Designing a minibinder against a DUF3892 domain-containing protein

The target was a DUF3892 domain-containing protein.

Target sequence: MAKRARIRCTNKTGRKNPHERITHVGGLNPDGTPWKRSIDQAIKDIESDEWEFYVEENGRRVDVVWATHNGHKYIKTTADDMQPDNVLSLLVECP

Starting binder: NNNSNSLMGAAKILRKIAILLDAAEDELKEAESNKEVQKVLDQHKPTIYDYIKKKAKKYGLSPKPFLKYVDKELEELKKKFMKKQ

The two are predicted to dock like this:
Amino acid sequence: MAKRARIRCTNKTGRKNPHERITHVGGLNPDGTPWKRSIDQAIKDIESDEWEFYVEENGRRVDVVWATHNGHKYIKTTADDMQPDNVLSLLVECP
Amino acid sequence: NNNSNSLMGAAKILRKIAILLDAAEDELKEAESNKEVQKVLDQHKPTIYDYIKKKAKKYGLSPKPFLKYVDKELEELKKKFMKKQ
């Protein structure tokens, strides 16, 4: 059964392509210490069913999933909740 | 372990198929030729197939109904985008 983690921050490049902009995701452990993962590792964690990631805004939880674009995997929020991939880009930069 | 568990597995697979097909459709909106439409479809199909086979096995479900559904949906996407070229 997958563990769940809230993404609170992302790191971005200057690339305009939204499918390649996010480089890292991060958040806080239950004890308040920070965690950070590269996008490649986050996708592996999702694919292995080890972790499920979500974002939370205004008390609403939105799942983060992987998809493909031009043959490459990327992460996005689900299409049912908000703009497809802009929510992750709007999060603050991880330290 | 029961019908409730199999329904949860099937629902998860269907939800993920929808997510992956939506991503394929978004990429098809960027395609500028029938050659590019076919390339997008050929790139997405094995990824969706691999997901279905892995998760159907994990949940004790036959992959065949999910694969057939995906084939139908991919053909509908092909029809939708290729006729405009």

Every structure and every effect on binding described here came from computation, not from an experiment.

1. The first mutant combined L20S, A23L and K58R in the binder. On helix 1, Leu20 had rested against target Trp66 and Ala23 had grazed target Ala67 and Thr68; on helix 2, Lys58 had formed a salt bridge with target Asp49. The calculation disfavored the mutant, leaving the starting design as the running best. The binder could not be placed reliably, and no single replacement could be blamed.

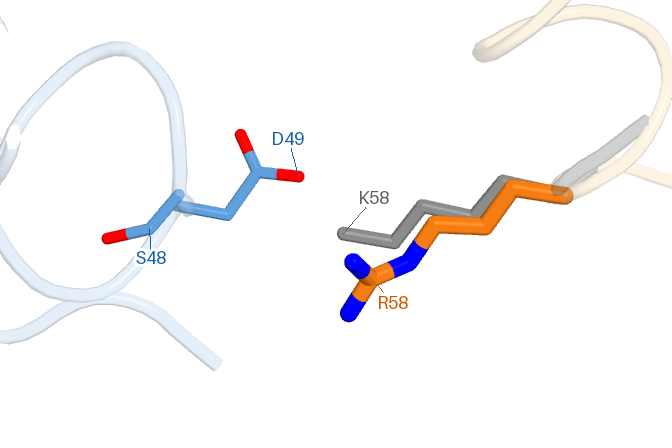
K58R near target Ser48 and Asp49, overlaid on the earlier pose, with the old side chain gray, the new one orange and target residues blue. These views use one predicted model apiece and draw its polar contacts as dashes; a bond that most other predictions lack is treated as absent in the text.

2. A23Y and E27T both altered helix 1, where Ala23 had lightly touched target Ala67 and Thr68, and Glu27 had lain against target His69 while hydrogen-bonding to the Asn70 backbone. The pair was disfavored, and its binding mode was uncertain. Tyrosine may have been too bulky, or threonine too short to reach the target's Asn70 loop.

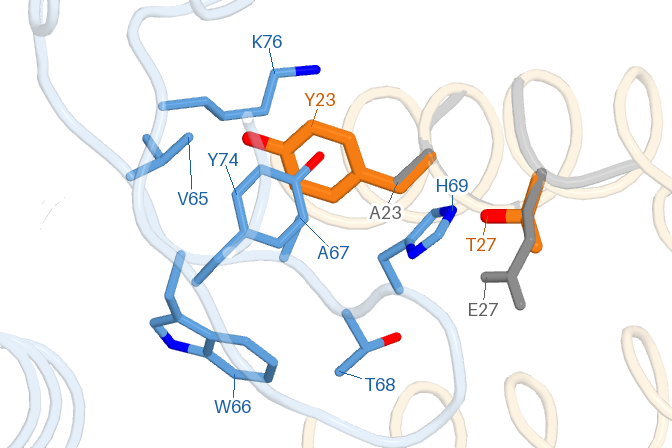
A23Y and E27T overlaid on the earlier pose, beside target Val65 through His69, Tyr74 and Lys76.

3. K54N replaced a helix 2 lysine that had made no consistent contact with the target. This mutant was disfavored by the calculation, which settled on no clear complex. The contacts did not explain the result, although asparagine is generally a poorer helix former than lysine.

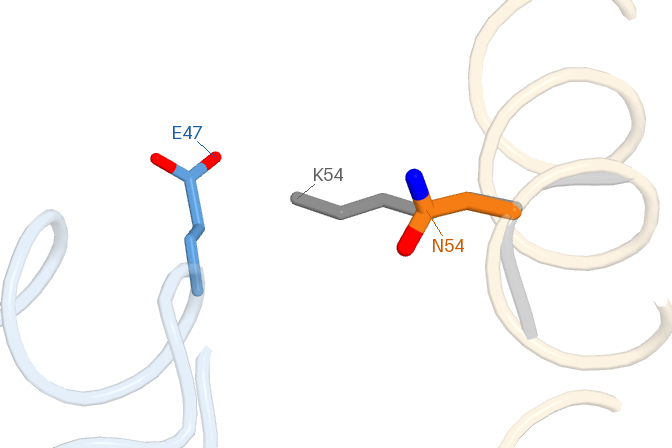
K54N overlaid on the earlier pose, with target Glu47.

4. K16Q changed a helix 1 lysine that had leaned on target Trp66 and hydrogen-bonded to its backbone. The calculation strongly favored this mutant, and it became the running best. Gln16 kept both interactions, and others appeared: binder Arg15 formed a salt bridge with target Asp63, binder Tyr51 met target Trp66, and binder Tyr59 hydrogen-bonded to target Asp49. The shorter, neutral amide perhaps allowed both helices to seat better without holding a charge at the center of the interface.

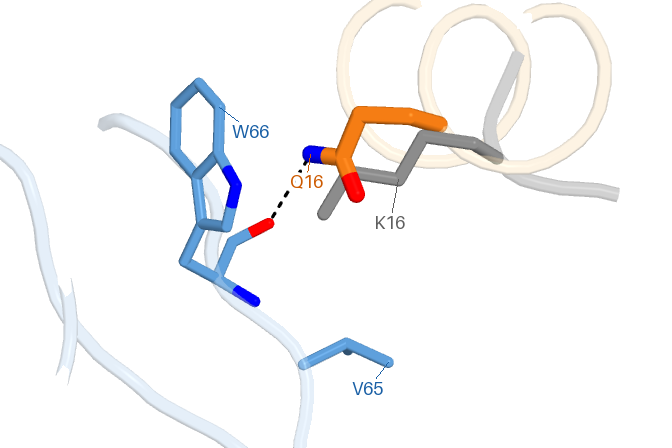
K16Q beside target Val65 and Trp66.

5. Next came Q16T, L20S and K58H. Binder Gln16 had engaged target Trp66, binder Leu20 had covered target Trp66 and Ala67, and binder Lys58 had bonded to target Asp49 and the Ser48 backbone. The combination was disfavored. Thr16 and Ser20 lost steady contact, and His58 merely rested against Asp49. Binder Lys55 and Tyr59 lost hydrogen bonds, although binder Glu30 and Tyr51 reached target His69 and Glu47, respectively. The losses around Trp66 and Asp49 probably outweighed those gains.

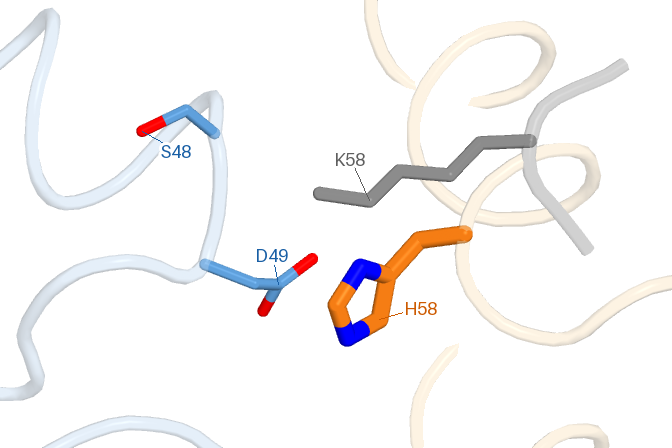
K58H beside target Ser48 and Asp49.

6. K55H exchanged a helix 2 lysine that had paired with target Asp49 and hydrogen-bonded to the backbone of target Glu47. The calculation disfavored the replacement. His55 preserved the backbone bond and settled against Glu47, but the salt bridge was gone. Being shorter and mostly uncharged, histidine was presumably a poor partner for this acidic patch.

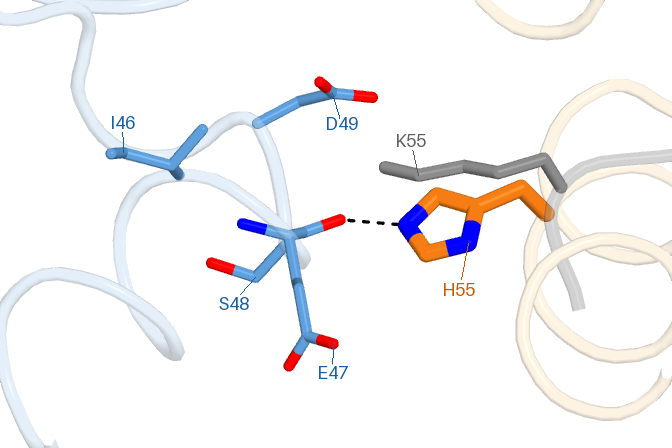
K55H with target Ile46, Glu47, Ser48 and Asp49.

7. R15W, E27Q and K58H replaced three charged binder residues. Arg15 had paired with target Asp63, Glu27 had met target His69 and Asn70, and Lys58 had held target Ser48 and Asp49. This mutant was disfavored. Trp15 lay against target Thr78, Gln27 added a hydrogen bond to Asn70, and binder Thr47 reached target Thr68, but His58 only brushed Asp49. Giving up the salt bridges to both aspartates was the likely cost.

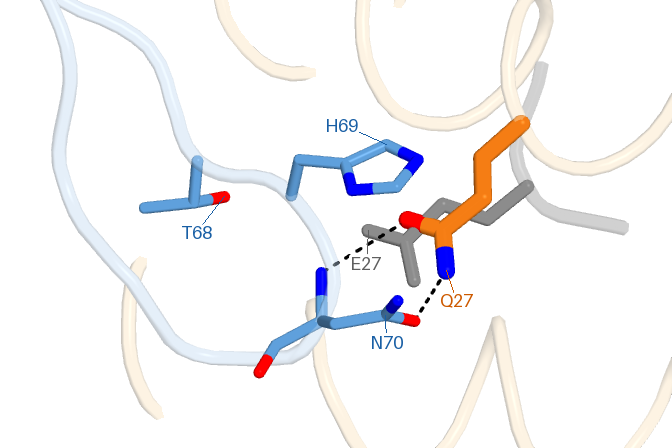
E27Q beside target Thr68, His69 and Asn70.

8. E27Y put an aromatic ring where the binder's glutamate had met target His69 and Asn70, while K58N shortened the lysine that had reached target Ser48 and Asp49. The calculation strongly disfavored the pair and gave no dependable placement. Crowding near His69 and loss of the positive charge facing Asp49 were both plausible causes.

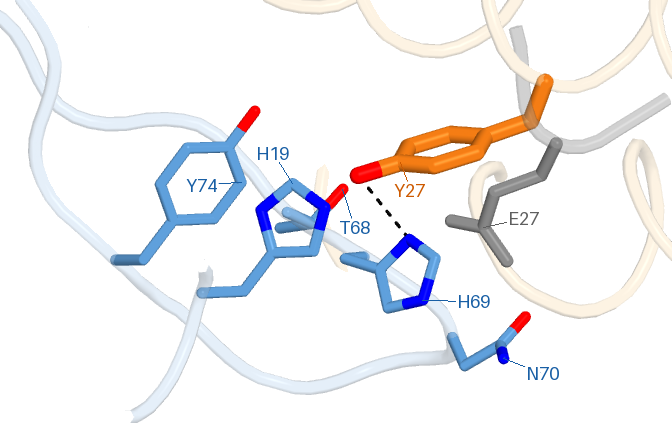
E27Y among target His19, Thr68, His69, Asn70 and Tyr74.

9. E27Q was then made alone, at the binder glutamate touching target His69 and the Asn70 backbone. The calculation was essentially indifferent, and the running best kept Glu27. Gln27 retained those contacts and added a hydrogen bond to Asn70, so the negative charge seemed dispensable. This also pointed to R15W, K58H or both as the liability in mutant 7.

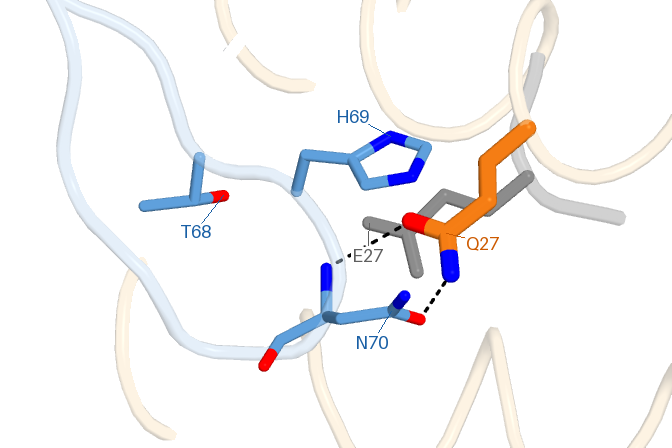
E27Q with target Thr68, His69 and Asn70.

10. E27L, Q43V and Y51E spanned helices 1 and 2. Glu27 had contacted target His69 and Asn70, Gln43 had skimmed target Asn70 and Gly71, and Tyr51 had pressed against target Trp66. The mutant was heavily disfavored, with no trustworthy model of the complex. Trading an aromatic neighbor of Trp66 for a carboxylate may have been costly, and a leucine side chain at binder position 27 could offer no hydrogen bond.

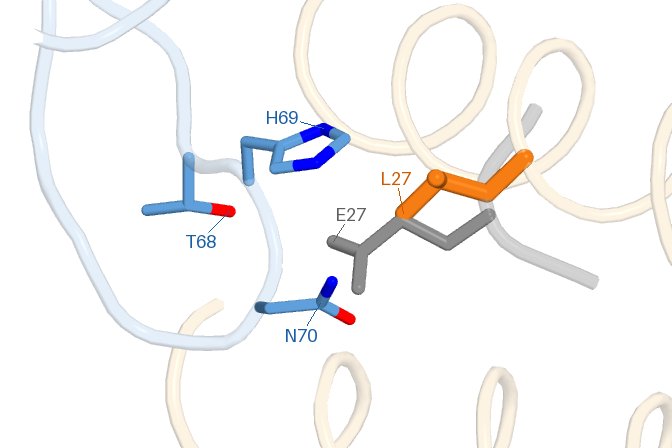
E27L near target Thr68, His69 and Asn70.

11. I19F enlarged the helix 1 isoleucine that had sat against target Val65. It was disfavored by the calculation. Phe19 still touched Val65 and also reached target Thr78, so a loss of contacts was not the explanation. The flat, rigid ring may simply have fitted this surface less well than a compact aliphatic side chain.

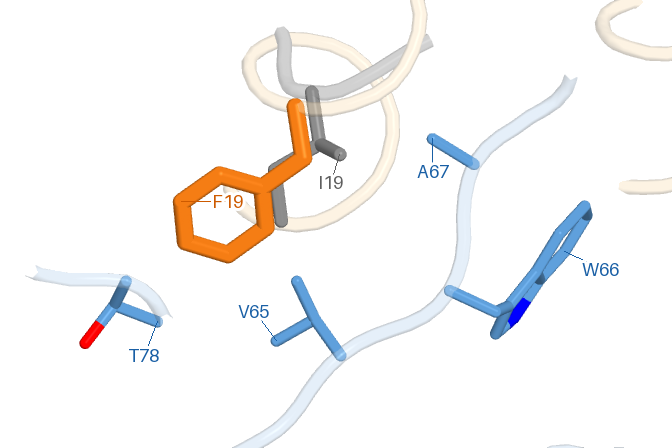
I19F beside target Val65, Trp66, Ala67 and Thr78.

12. A23H, T47M and K58N went into the binder together. Ala23 had grazed target Ala67, Thr68 and Tyr74, Thr47 had rested on target Trp66, and Lys58 had bonded to target Ser48 and Asp49. The calculation disfavored this mutant by a wide margin and left its position unresolved. As in mutants 1 and 2, Ala23 had been enlarged, suggesting limited room there, though the accompanying replacements could equally have been responsible.

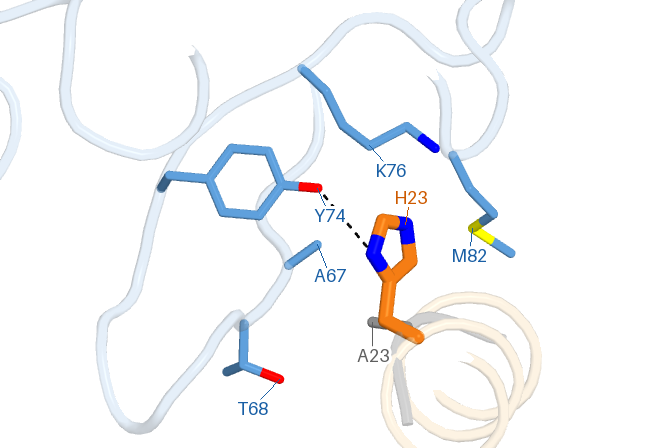
A23H among target Ala67, Thr68, Tyr74, Lys76 and Met82.

13. E27N shortened and neutralized the binder side chain lying against target His69 and the Asn70 backbone. It was neither appreciably favored nor disfavored, and was not carried forward. Asn27 kept those contacts and made a further hydrogen bond to Asn70, while binder Thr47 gained contact with target Thr68. Either amide could apparently stand in for glutamate, with no net return on the extra bond.

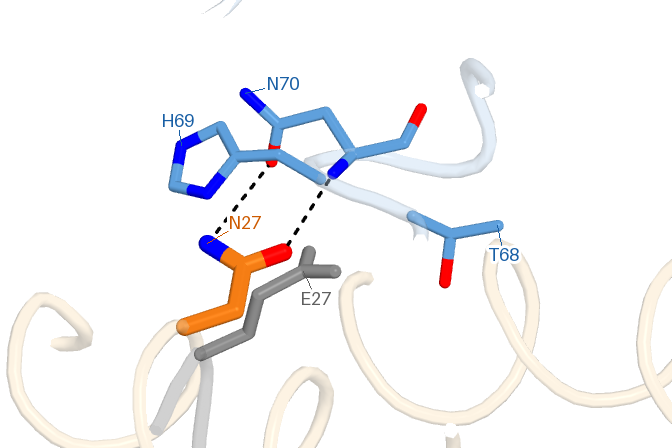
E27N beside target Thr68, His69 and Asn70.

14. E27I, T47R and Y51E replaced the binder glutamate next to target His69 and Asn70, along with the helix 2 threonine and tyrosine that had flanked target Trp66. The calculation strongly disfavored the set, and no reliable binding mode emerged. The mutant shared Y51E and a nonpolar residue 27 with mutant 10. Either feature might have hurt, as might a long, charged arginine beside the tryptophan.

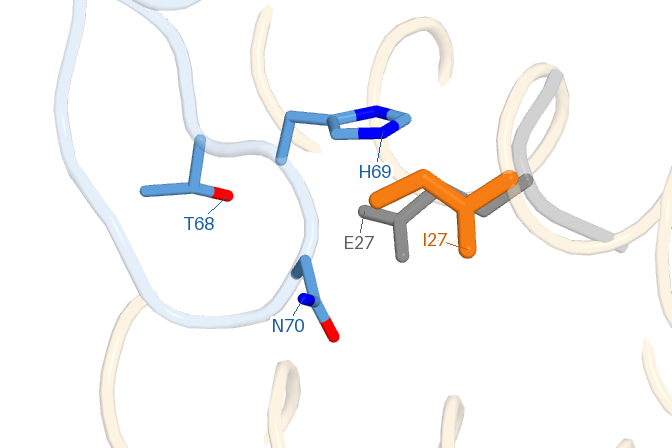
E27I overlaid on the earlier pose, near target Thr68, His69 and Asn70.

15. The binder next received R15A, A23L and Q43I. Arg15 had formed the salt bridge to target Asp63, while Ala23 had made glancing contact with target Ala67, Thr68 and Tyr74, as had Gln43 with target Asn70 and Gly71. This mutant was sharply disfavored and could not be positioned with confidence. The missing charge pair or the bulk at position 23 could have accounted for that, but neither was tested alone.

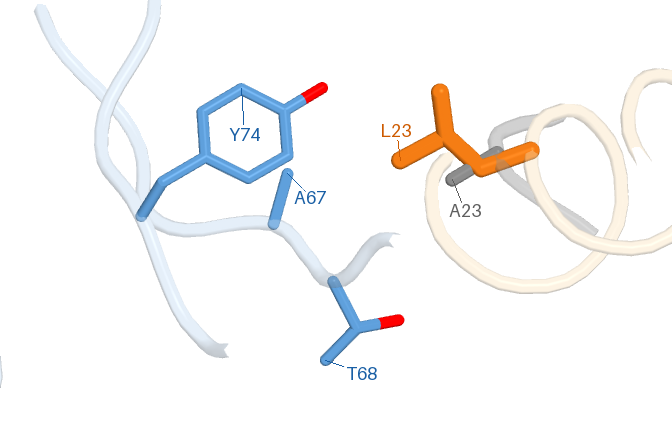
A23L near target Ala67, Thr68 and Tyr74.

16. K53E reversed the charge of a helix 2 residue that had no lasting contact with the target. The calculation registered little difference, and the running best stood. Glu53 likewise stayed clear of the interface, which probably explained the tolerance.

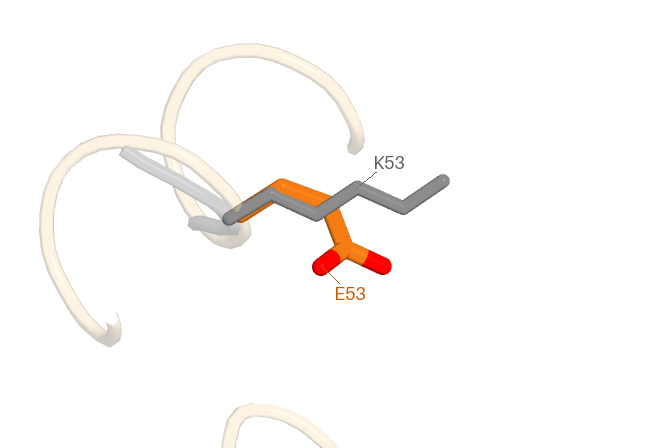
K53E, with no target residue near enough to be drawn.

17. T47Q and K55H both lay on helix 2, where Thr47 had touched target Trp66 and Lys55 had bonded to target Asp49 and the Glu47 backbone. The calculation disfavored the pair. Gln47 left Trp66 for target Thr68 and a hydrogen bond to the Gly71 backbone, while His55 again held Glu47 without the salt bridge. Since K55H had been disfavored alone, it may have sufficed here, and the glutamine did not rescue it.

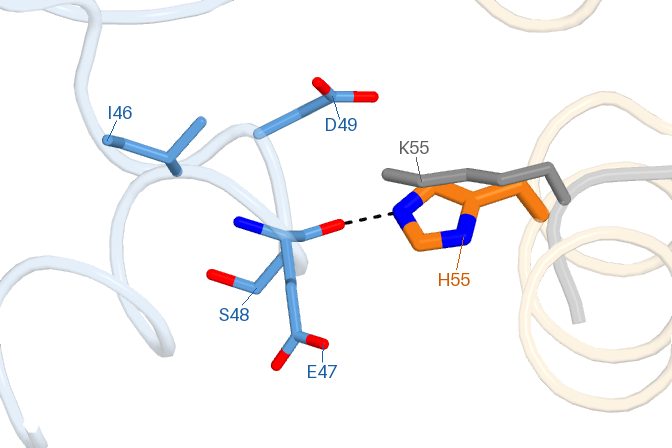
K55H beside target Ile46, Glu47, Ser48 and Asp49.

18. L20S was paired with Y69F. Binder Leu20 had covered target Trp66 and Ala67, whereas binder Tyr69, on helix 3, had made no persistent target contact. The mutant was favored by the calculation and became the running best. Ser20 only brushed Trp66, and Phe69 remained off the interface. Binder Gln16 gained a hydrogen bond to Trp66, binder Gln43 and Lys55 settled against target Gly71 and Asp49, respectively, and binder His44 lost its hydrogen bond to target Thr68. A small repositioning of the helices seemed likely, but either replacement could have caused it.

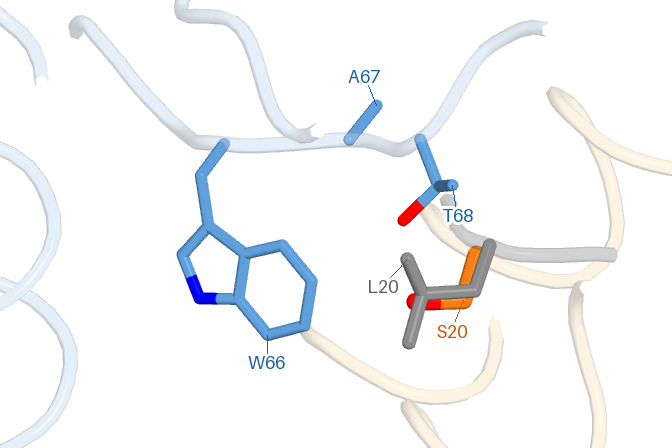
L20S beside target Trp66, Ala67 and Thr68.

19. S20L, K45R and P46K restored leucine where the binder's serine had skimmed target Trp66, and changed two helix 2 residues that had no steady target contact. The calculation favored this mutant, making it the running best. Leu20 again covered target Trp66 and Ala67, while Arg45 and Lys46 stayed off the interface. Binder Glu30 came against target His69 and hydrogen-bonded to it. The binder gave up the Lys12 salt bridge to target Glu52, the extra Gln16 bond to Trp66 and the Gln43 contact with target Gly71. Renewed hydrophobic packing may have helped, as may removing a proline from a helix, but their effects could not be separated.

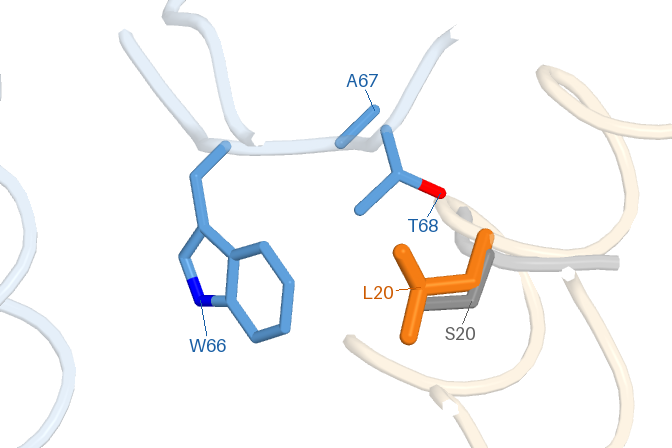
S20L beside target Trp66, Ala67 and Thr68.

Mutant 19 was the best design overall. It differed from the start by K16Q, K45R, P46K and Y69F, was strongly favored over it by the calculation, and had a confidently predicted interface.

Final binder: NNNSNSLMGAAKILRQIAILLDAAEDELKEAESNKEVQKVLDQHRKTIYDYIKKKAKKYGLSPKPFLKFVDKELEELKKKFMKKQ

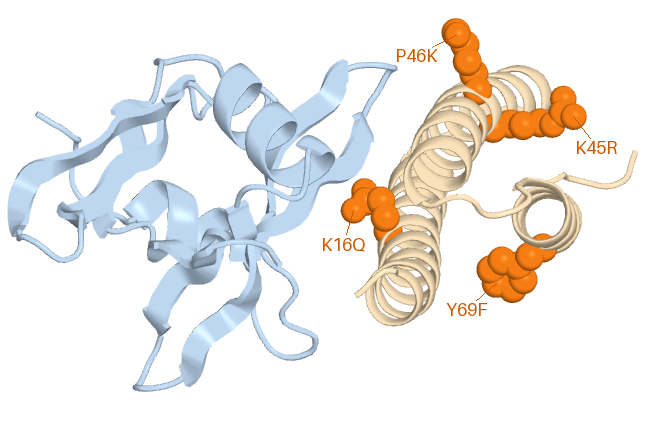
The whole final complex, with the target pale blue, the binder pale orange and side chains that differ from the start shown as orange spheres.

Taken together, the predictions favored a binder built around target Trp66 and its strand. The clearest preference was for glutamine at binder position 16, hydrogen-bonded to the Trp66 backbone, the only replacement favored on its own. Binder Leu20, Thr47 and Tyr51 completed the packing around the tryptophan, although serine at 20 was accepted in one combination, and isoleucine was preferred to phenylalanine at 19, against target Val65. Away from the interface, Arg45, Lys46 and Phe69 in the binder improved predicted binding as a group, with no individual credit possible.

Around that center, the favored designs met the target's acids with positive charge: binder Arg15 faced target Asp63, and binder Lys55 and Lys58, supported by a hydrogen bond from Tyr59, faced target Asp49. Target His69 and Asn70 were served about equally by glutamate, glutamine or asparagine at binder position 27, and binder Glu30 also engaged His69 in the final design. The predictions argued directly against histidine at binder position 55. Less certainly, because these replacements always came with others, they argued against enlarging Ala23, replacing Arg15 or Lys58, putting an acid at 51, or placing threonine, an aliphatic group or an aromatic ring at 27.